Antibody replacements at the strand surface of HsxD

A lone tryptophan sits among the strands of HsxD, a His-Xaa-Ser system protein from Veillonella, in a site that mixes aromatic side chains with lysines and acidic residues. HsxD is the target here, and the binder is an antibody Fv. All structures and changes in binding are computed from predicted interfaces, not measured.

Target sequence: MANYFIRKENDFVYFVELKKEFYEPKAVMYAANMFTDQCYIKIDEVDFDTVGVWFKLKLEADKDKLERLLGDFCNEALKKQVQIDLDDRFGKLREIIYHKAFDKAGGID

Starting binder: VH: EVQLQQSGPELVKPGASVKMSCKASGYTSTDYMMNWVKQSHGKSLEWIGRIIAKNGYTFYNQKFKGKATLTVDKSSRTAHMELRSLTSADSALYFCVRLDYTREESKEYWGQGTTVTVSS VL: DILLTQSPAILSVSPGERVSFSCRASQSVGAFLHWYQQRTNGSPRLVIKYASTLESGIPSRFSGSGSGTDFTLSINSVESEDIADYYCQQFMQIPYTFGGGTKLEIK

This is the structural model for those sequences.
Amino acid sequence: MANYFIRKENDFVYFVELKKEFYEPKAVMYAANMFTDQCYIKIDEVDFDTVGVWFKLKLEADKDKLERLLGDFCNEALKKQVQIDLDDRFGKLREIIYHKAFDKAGGID
Amino acid sequence: EVQLQQSGPELVKPGASVKMSCKASGYTSTDYMMNWVKQSHGKSLEWIGRIIAKNGYTFYNQKFKGKATLTVDKSSRTAHMELRSLTSADSALYFCVRLDYTREESKEYWGQGTTVTVSS
Amino acid sequence: DILLTQSPAILSVSPGERVSFSCRASQSVGAFLHWYQQRTNGSPRLVIKYASTLESGIPSRFSGSGSGTDFTLSINSVESEDIADYYCQQFMQIPYTFGGGTKLEIK
């Protein structure tokens, strides 16, 4: 099952569907924010398992670049999601280390 | 070409319910959304909600939660809207609005409207 | 809810004149705004999508501009077939909302 689908509305508007199981809202919003100087962007729930991101070009002269821009967006969303997953893993480890340290220092529970 | 045919006019009493239909003729896709729009007094337009045809998932304008219920019958390819606990404020023209998506473009189709008249 | 304010309520112009319809949003809707035409006894018909994109089959005398909170629909040379009510509609966020409409009349 694909983690995203790209749909064309017209030459200046594309719509990307992202599966929620692969992308958290933070990753989607972070990636989208990287392109707000080039596009008007809307993020909305499409379905129970799907988030939609609409891209409307600000400059019609850039229409030939839109597909590359969407590919870049999808890559940035993936990169950010990987970073979030890694941060969660390190954060949990850091909490375990603190808990053990406090237990040795005086039994705080 | 898709044409949307809505069910005929309804004359109903206060407190009753009404269920109207919206059916596409010609080519039909399963990848569409059906929106519903209320038009009061021939001018004021209000979005009621939408339903995803593939799985029946709905989004409602909070104003119409509890008033309107949207469904789709996949076997007959017919969308329905039920309005309950009718009052005179519900007297209006109700449109179904179908939005089809393809890889190249989206297409939007409007039904002819169903008139609901609530008489005391 | 995002309020869309259309002004004026009625535009009365002579054939061949340029006319502009105003739509103001209570908060930014980016470019996620459509313009609809509704003739007497007809269903609404999409004229301009995404603030500025002319819908297929609509005469080139129609154009749209604006972003954020201020939007304009223009007809550069009004024809008798353009007599209708015109509505803006935002779809930036649920609930989607419509403006109150502007009626175009020909003198």

Binder residues are marked HC (heavy chain) or LC (light chain), and unmarked residues belong to the target. Numbering is sequential along each chain. Each design is compared with the parent, the best binder so far, and its replacements carry forward only if it becomes the new parent.

Does HC S106→R + LC F32→W strengthen the binder's hold on the target?

Prediction: Yes, modelled binding strengthens, and this design becomes the parent. The tryptophan keeps phenylalanine's contacts with Y40, I41, K42 and W54, and its larger ring also reaches F55 and K56. Serine's hydrogen bond to E9 gives way to an arginine that lies against E9 and pairs with it backbone to backbone. Either replacement could account for the gain.

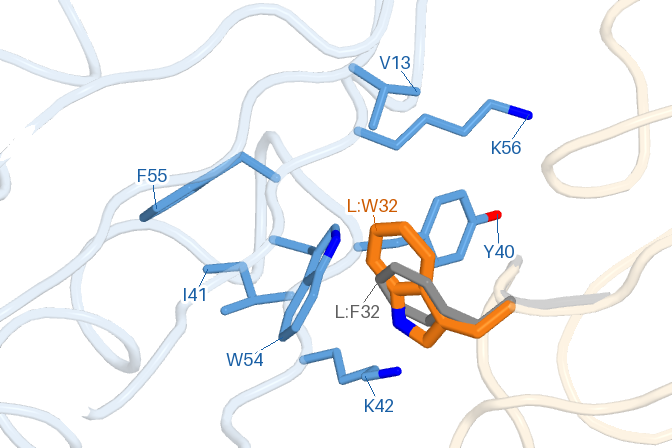
LC F32→W, with the old side chain gray, the new one orange and target residues including Y40, W54 and K56 blue. The close-ups each come from a single predicted structure, whose polar contacts are dashed; the text follows the consensus of the predictions, so the two can differ.

If the parent acquires HC E105→Q + LC W32→Y, which way does binding move?

Prediction: Sharply downward, most likely. The variant cannot be placed reliably on the target. The parent's glutamate only grazes K8 and E9, whereas its tryptophan packs broadly, so losing the large ring is the likelier cause.

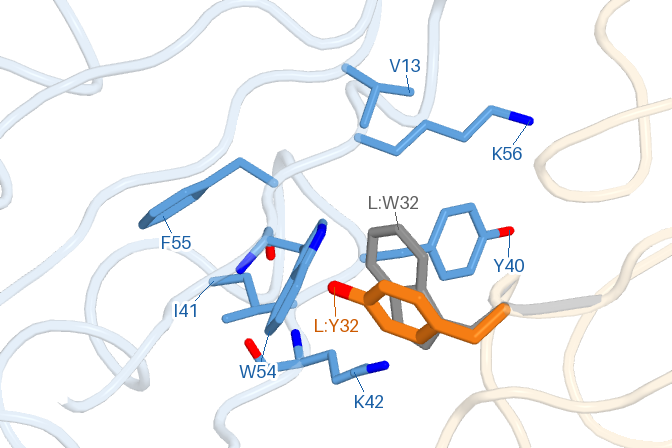
LC W32→Y laid onto the parent's pose, near Y40, K42 and W54.

Is LC G30→M + LC Y50→I deleterious to binding?

Prediction: Yes, it is expected to be deleterious. Methionine rests on Y40, which glycine hardly reaches, but LC A31 loses its own contact there. Isoleucine keeps the packing on V13 and adds W54, while giving up tyrosine's hydrogen bond to E9 and its packing on K56. The new contacts apparently do not repay these losses.

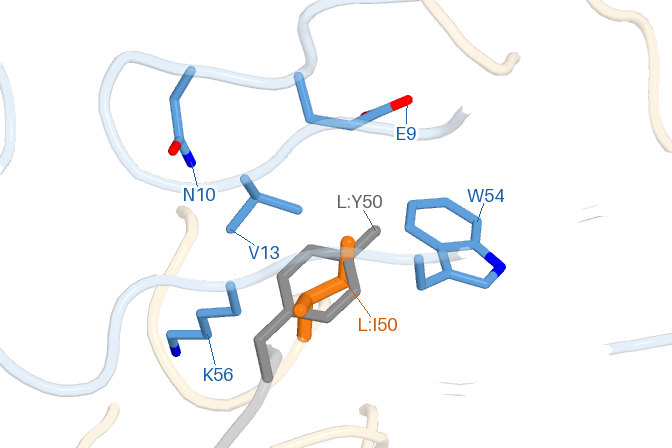
LC Y50→I with E9, N10, V13, W54 and K56.

Relative to the parent, is LC K49→Y + LC Y96→K a tighter or a looser binder?

Prediction: Much looser, as modelled. In the parent, the lysine only brushes N10, and the tyrosine brushes K42 and D44. No dependable arrangement emerges for the variant, and such faint contacts do not explain so large a drop.

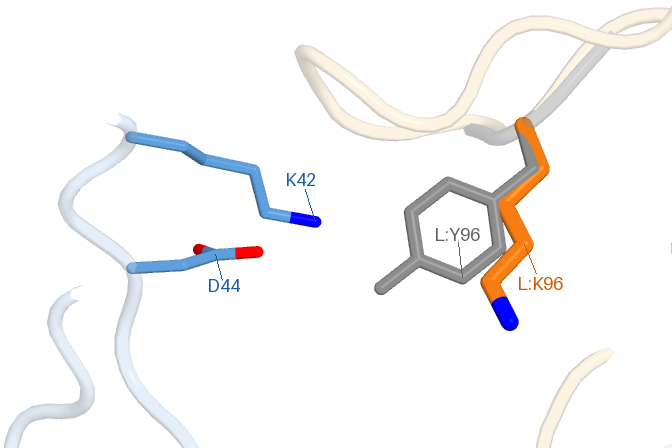
LC Y96→K laid onto the parent's pose, near K42 and D44.

What is the call on HC F59→Y + LC A51→M + LC Y96→K: keep, cut or indifferent?

Prediction: Cut; computed binding worsens. Tyrosine trades phenylalanine's packing on E45 and V46 for a hydrogen bond to E45, methionine reaches Y40, and lysine forms a salt bridge with D109. However, the hydrogen bonds from HC Y57 to E45, LC Y50 to K56 and LC S67 to Y40 disappear, suggesting that the newcomers disturb established partners.

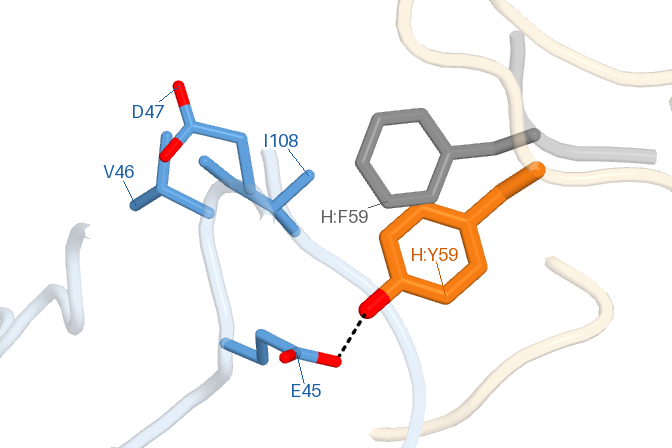
HC F59→Y with E45, V46 and D47.

Does HC F59→M + LC Y50→G strengthen the hold on HsxD?

Prediction: No, modelled binding stays roughly where it is, and the parent stands. Methionine retains E45 but not V46. Glycine keeps the backbone hydrogen bond to K56 while losing tyrosine's side-chain contacts with E9, V13 and K56. Perhaps in compensation, HC R106 forms a salt bridge with E9 and HC Y101 meets F15.

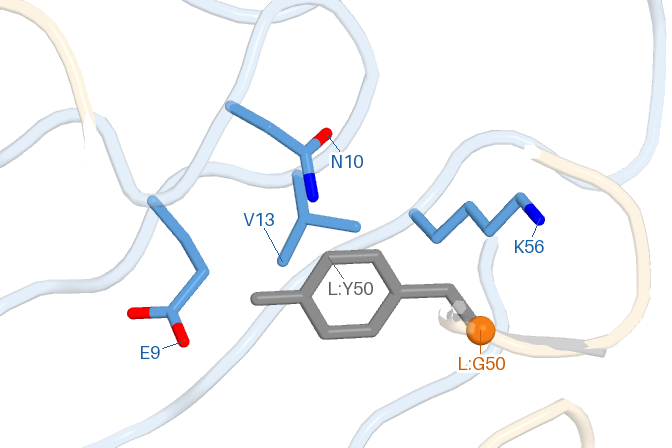
LC Y50→G with E9, N10, V13 and K56.

Suppose the parent takes on HC Y57→R + LC F91→Q: where does binding go?

Prediction: Far downward, most likely. Arginine pairs with the charge of E45, where tyrosine makes a hydrogen bond, but abandons the ring's packing on D47 and F48. Glutamine preserves the backbone hydrogen bond to K42. A salt bridge may be a poor exchange for aromatic packing here, though the glutamine could also contribute.

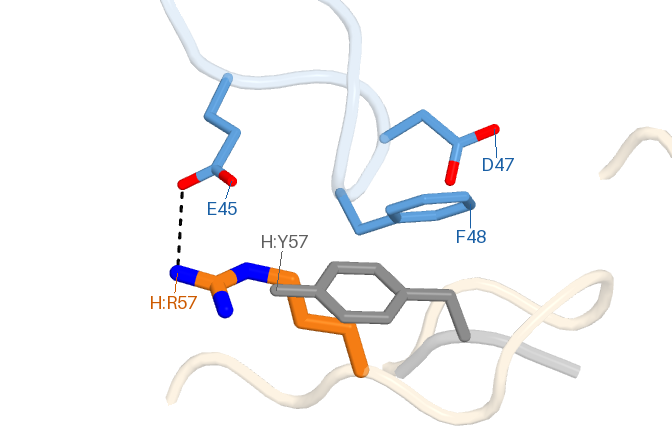
HC Y57→R with E45, D47 and F48.

Is LC Y50→Q + LC F91→L + LC Q93→N harmful to binding?

Prediction: No, it is predicted to be advantageous, and this design becomes the parent. The new glutamine hydrogen-bonds to N10 instead of E9, keeping V13 and the backbone bond to K56. HC R106 gains a salt bridge with E9, LC W32 reaches V13 and HC Y101 meets F15. Leucine retains the backbone bond to K42, and LC position 93 makes no lasting contact either way. The three effects cannot be separated.

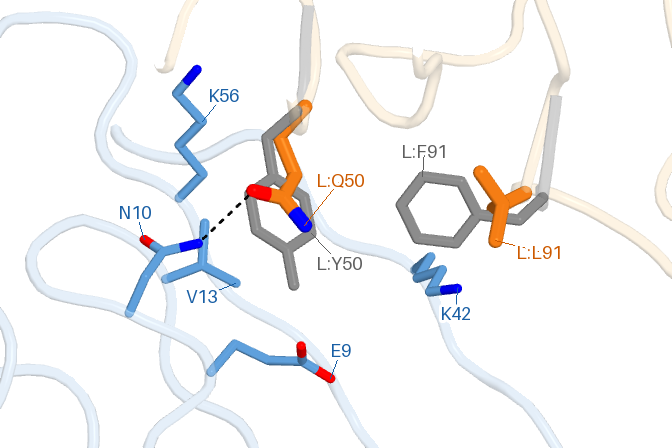
LC Y50→Q + LC F91→L with E9, N10, V13, K42 and K56.

Compared with the parent, does LC Q50→L + LC L91→M bind more tightly or more loosely?

Prediction: Far more loosely, by computation. Leucine lies against V13 and K56 but has no polar group for N10, and the backbone bond to K56 goes too. Methionine keeps the backbone bond to K42. The disturbance seems to spread, since HC R106 loses its backbone pairing with E9 and LC W32 leaves V13 and F55.

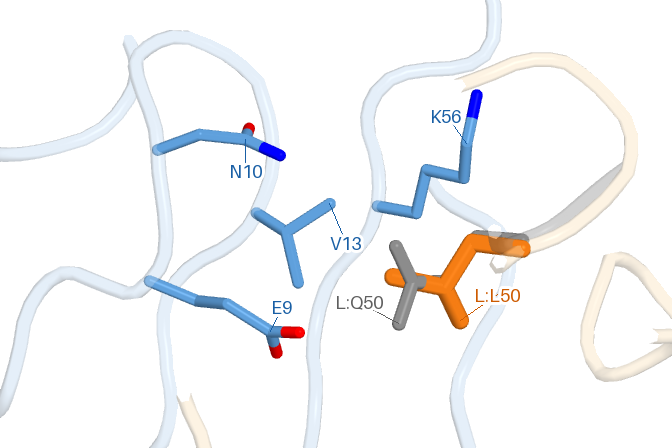
LC Q50→L with E9, N10, V13 and K56.

Keep, cut or indifferent: which suits LC W32→Y + LC Q50→Y?

Prediction: Cut; expected binding is much worse. The variant has no trustworthy bound structure. It removes both the amide that bonds to N10 and the ring spanning V13, Y40 and W54. Earlier parents accommodate tyrosine at LC position 50, so suspicion falls mainly on losing the tryptophan.

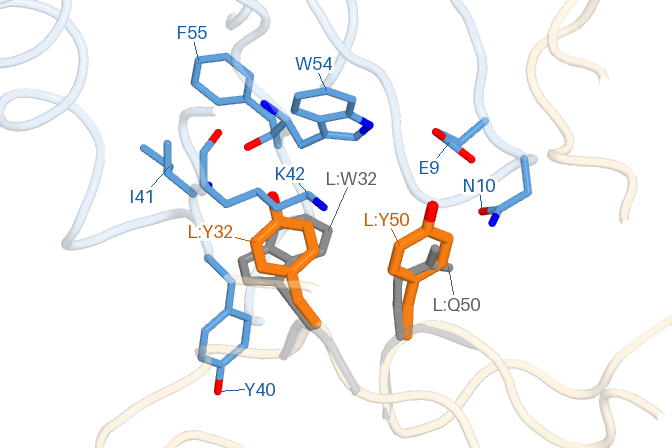
LC W32→Y + LC Q50→Y laid onto the parent's pose, near N10, Y40 and W54.

Does LC L91→Y + LC Y96→W give the binder a firmer grip?

Prediction: No, modelled binding gets weaker. The new tyrosine leans on K42 but loses the backbone hydrogen bond to it. In this parent LC Y96 hydrogen-bonds to D44, which tryptophan only skims. Added bulk seems a poor substitute for these polar links.

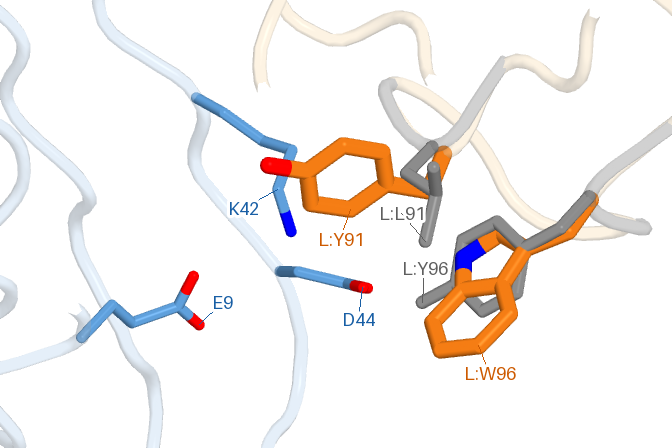
LC L91→Y + LC Y96→W with E9, K42 and D44.

With HC I52→F + HC R106→K + LC L91→W added to the parent, which direction does binding take?

Prediction: Steeply downward, most likely. Phenylalanine packs on V46 and D47, which isoleucine only grazes, but HC F59 loses V46. Lysine keeps the salt bridge to E9 without arginine's backbone pairing, and tryptophan retains the backbone bond to K42. The lost pairing or crowding by the larger rings may be responsible.

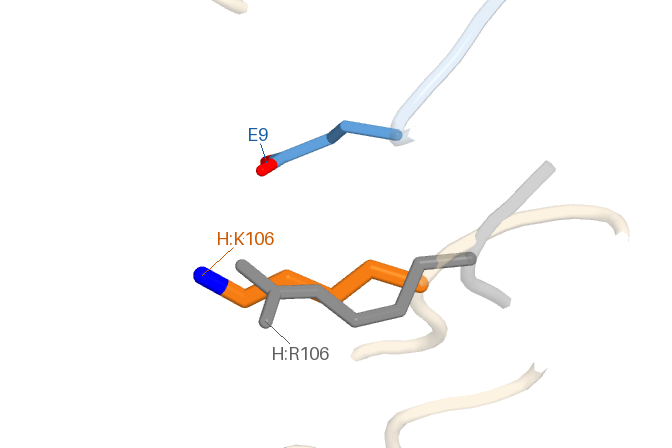
HC R106→K beside E9.

Is HC D31→F + LC K49→P deleterious?

Prediction: No, it is neutral for computed binding, and the parent stays. Phenylalanine exchanges aspartate's salt bridge with R7 for packing on the same residue, while HC Y101 gains contact with E9. Proline, like lysine, scarcely meets N10. The salt bridge appears replaceable in this setting.

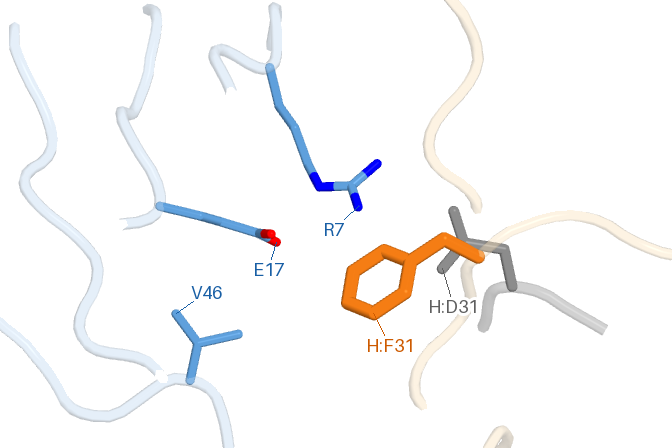
HC D31→F with R7, E17 and V46.

Is LC W32→V + LC Q50→Y tighter or looser than the parent?

Prediction: Much looser, as modelled. Again the binder finds no reliable placement. Valine is hydrophobic but probably too small to cover tryptophan's patch around Y40 and W54, although removing the glutamine that bonds to N10 may add to the loss.

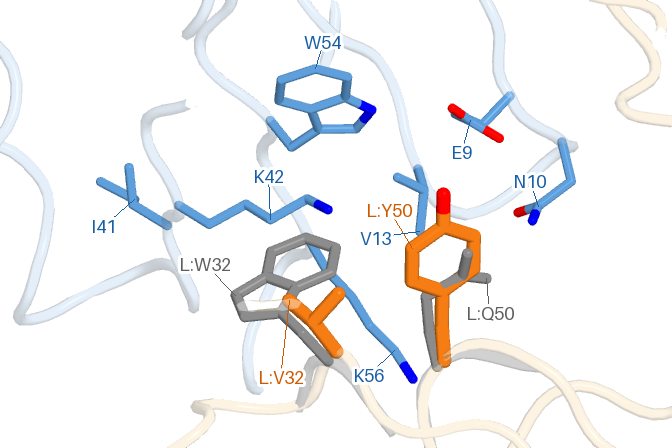
LC W32→V + LC Q50→Y laid onto the parent's pose, near N10, V13 and W54.

What is the verdict on HC E105→R + LC I94→K: keep, cut or indifferent?

Prediction: Keep; predicted binding improves, and this design becomes the parent. Where isoleucine hardly reaches D44, lysine forms a salt bridge with it and hydrogen-bonds to the backbone of E45. Arginine gives up glutamate's packing on N10 and only brushes K8 through D11. The lysine offers the clearer explanation, but a positive charge near acidic E9 and D11 may also help.

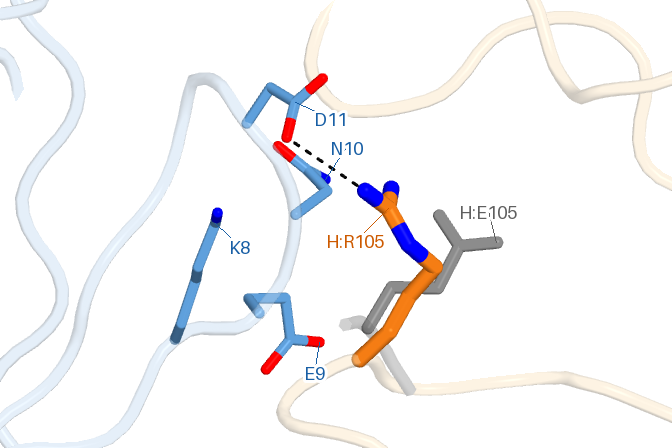
HC E105→R with K8, E9, N10 and D11.

Does HC N55→R + HC F59→K + LC T53→S strengthen binding?

Prediction: No, computed binding gets far weaker. Arginine rests on F48 in place of asparagine's hydrogen bond to D47. Lysine forms a salt bridge with E45 but forfeits the ring's packing along E45, V46 and D47, and serine loses threonine's contact with F12. HC R106 and LC K94 also lose their bonds to the target backbone, so the cost is probably shared.

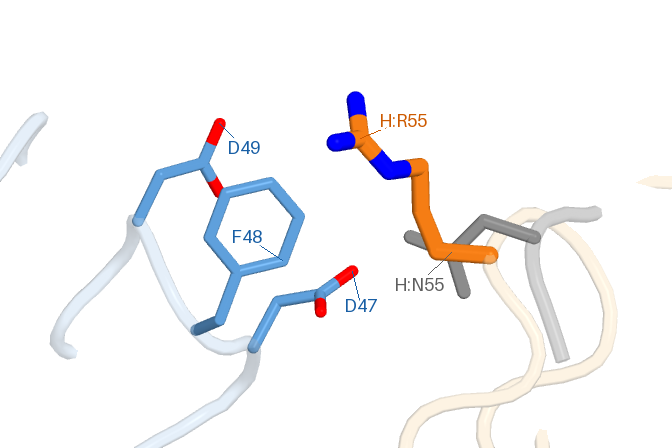
HC N55→R with D47, F48 and D49.

If HC I52→L + HC N55→L enters the parent, which way does binding shift?

Prediction: Strongly downward, most likely. HC L52 packs on D47 as isoleucine does, but HC L55 cannot hydrogen-bond to it through its side chain and settles on F48. HC F59 also loses D47. Both designs that replace HC N55 fare badly, which suggests its hydrogen bond matters, though neither isolates it.

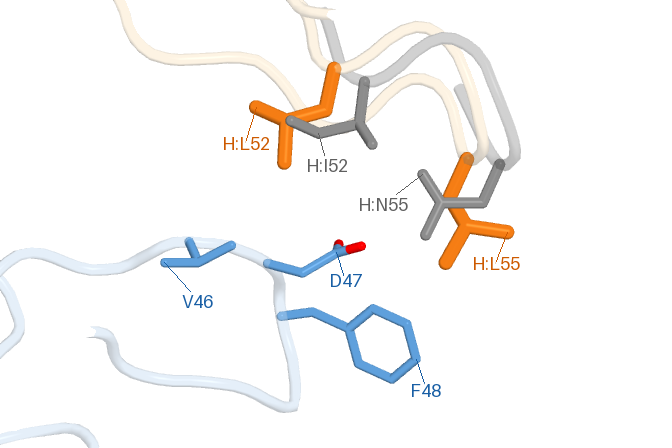
HC I52→L + HC N55→L with V46, D47 and F48.

The best design overall carries HC E105→R + HC S106→R + LC F32→W + LC Y50→Q + LC F91→L + LC Q93→N + LC I94→K. It is predicted to bind far better than the start, with a confidently modelled interface.

Final binder: VH: EVQLQQSGPELVKPGASVKMSCKASGYTSTDYMMNWVKQSHGKSLEWIGRIIAKNGYTFYNQKFKGKATLTVDKSSRTAHMELRSLTSADSALYFCVRLDYTRERRKEYWGQGTTVTVSS VL: DILLTQSPAILSVSPGERVSFSCRASQSVGAWLHWYQQRTNGSPRLVIKQASTLESGIPSRFSGSGSGTDFTLSINSVESEDIADYYCQQLMNKPYTFGGGTKLEIK

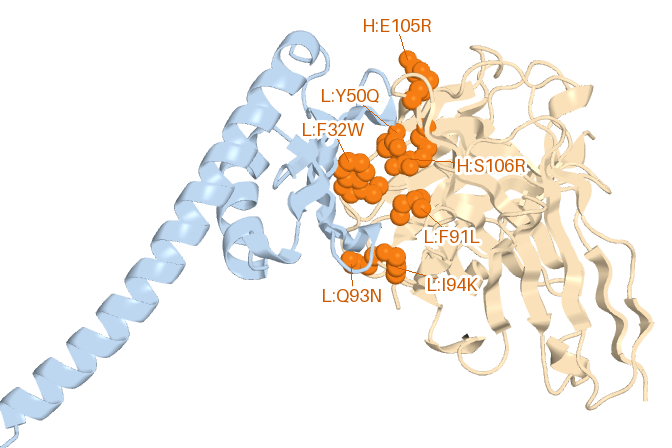
The final complex, with the target pale blue, the binder pale orange and side chains that differ from the start as orange spheres.

For this target, the predictions favor tryptophan at LC position 32, covering V13, Y40 to K42 and W54 to K56. They favor positive side chains at particular acidic residues, with HC R106 at E9 and LC K94 at D44. Hydrogen bonds complete the interface, from LC Q50 to N10, LC Y96 to D44, HC N55 to D47 and the backbone of LC L91 to K42. Along E45 to F48, they favor the aromatic packing of HC Y57 and HC F59, while HC position 31 appears more tolerant.

Because the replacements come in groups, these preferences are inferences. The predictions argue against shrinking LC W32, putting leucine or isoleucine at LC position 50, removing the amide of HC N55, or trading the rings of HC Y57 and HC F59 for positive charges simply because the nearby surface is acidic.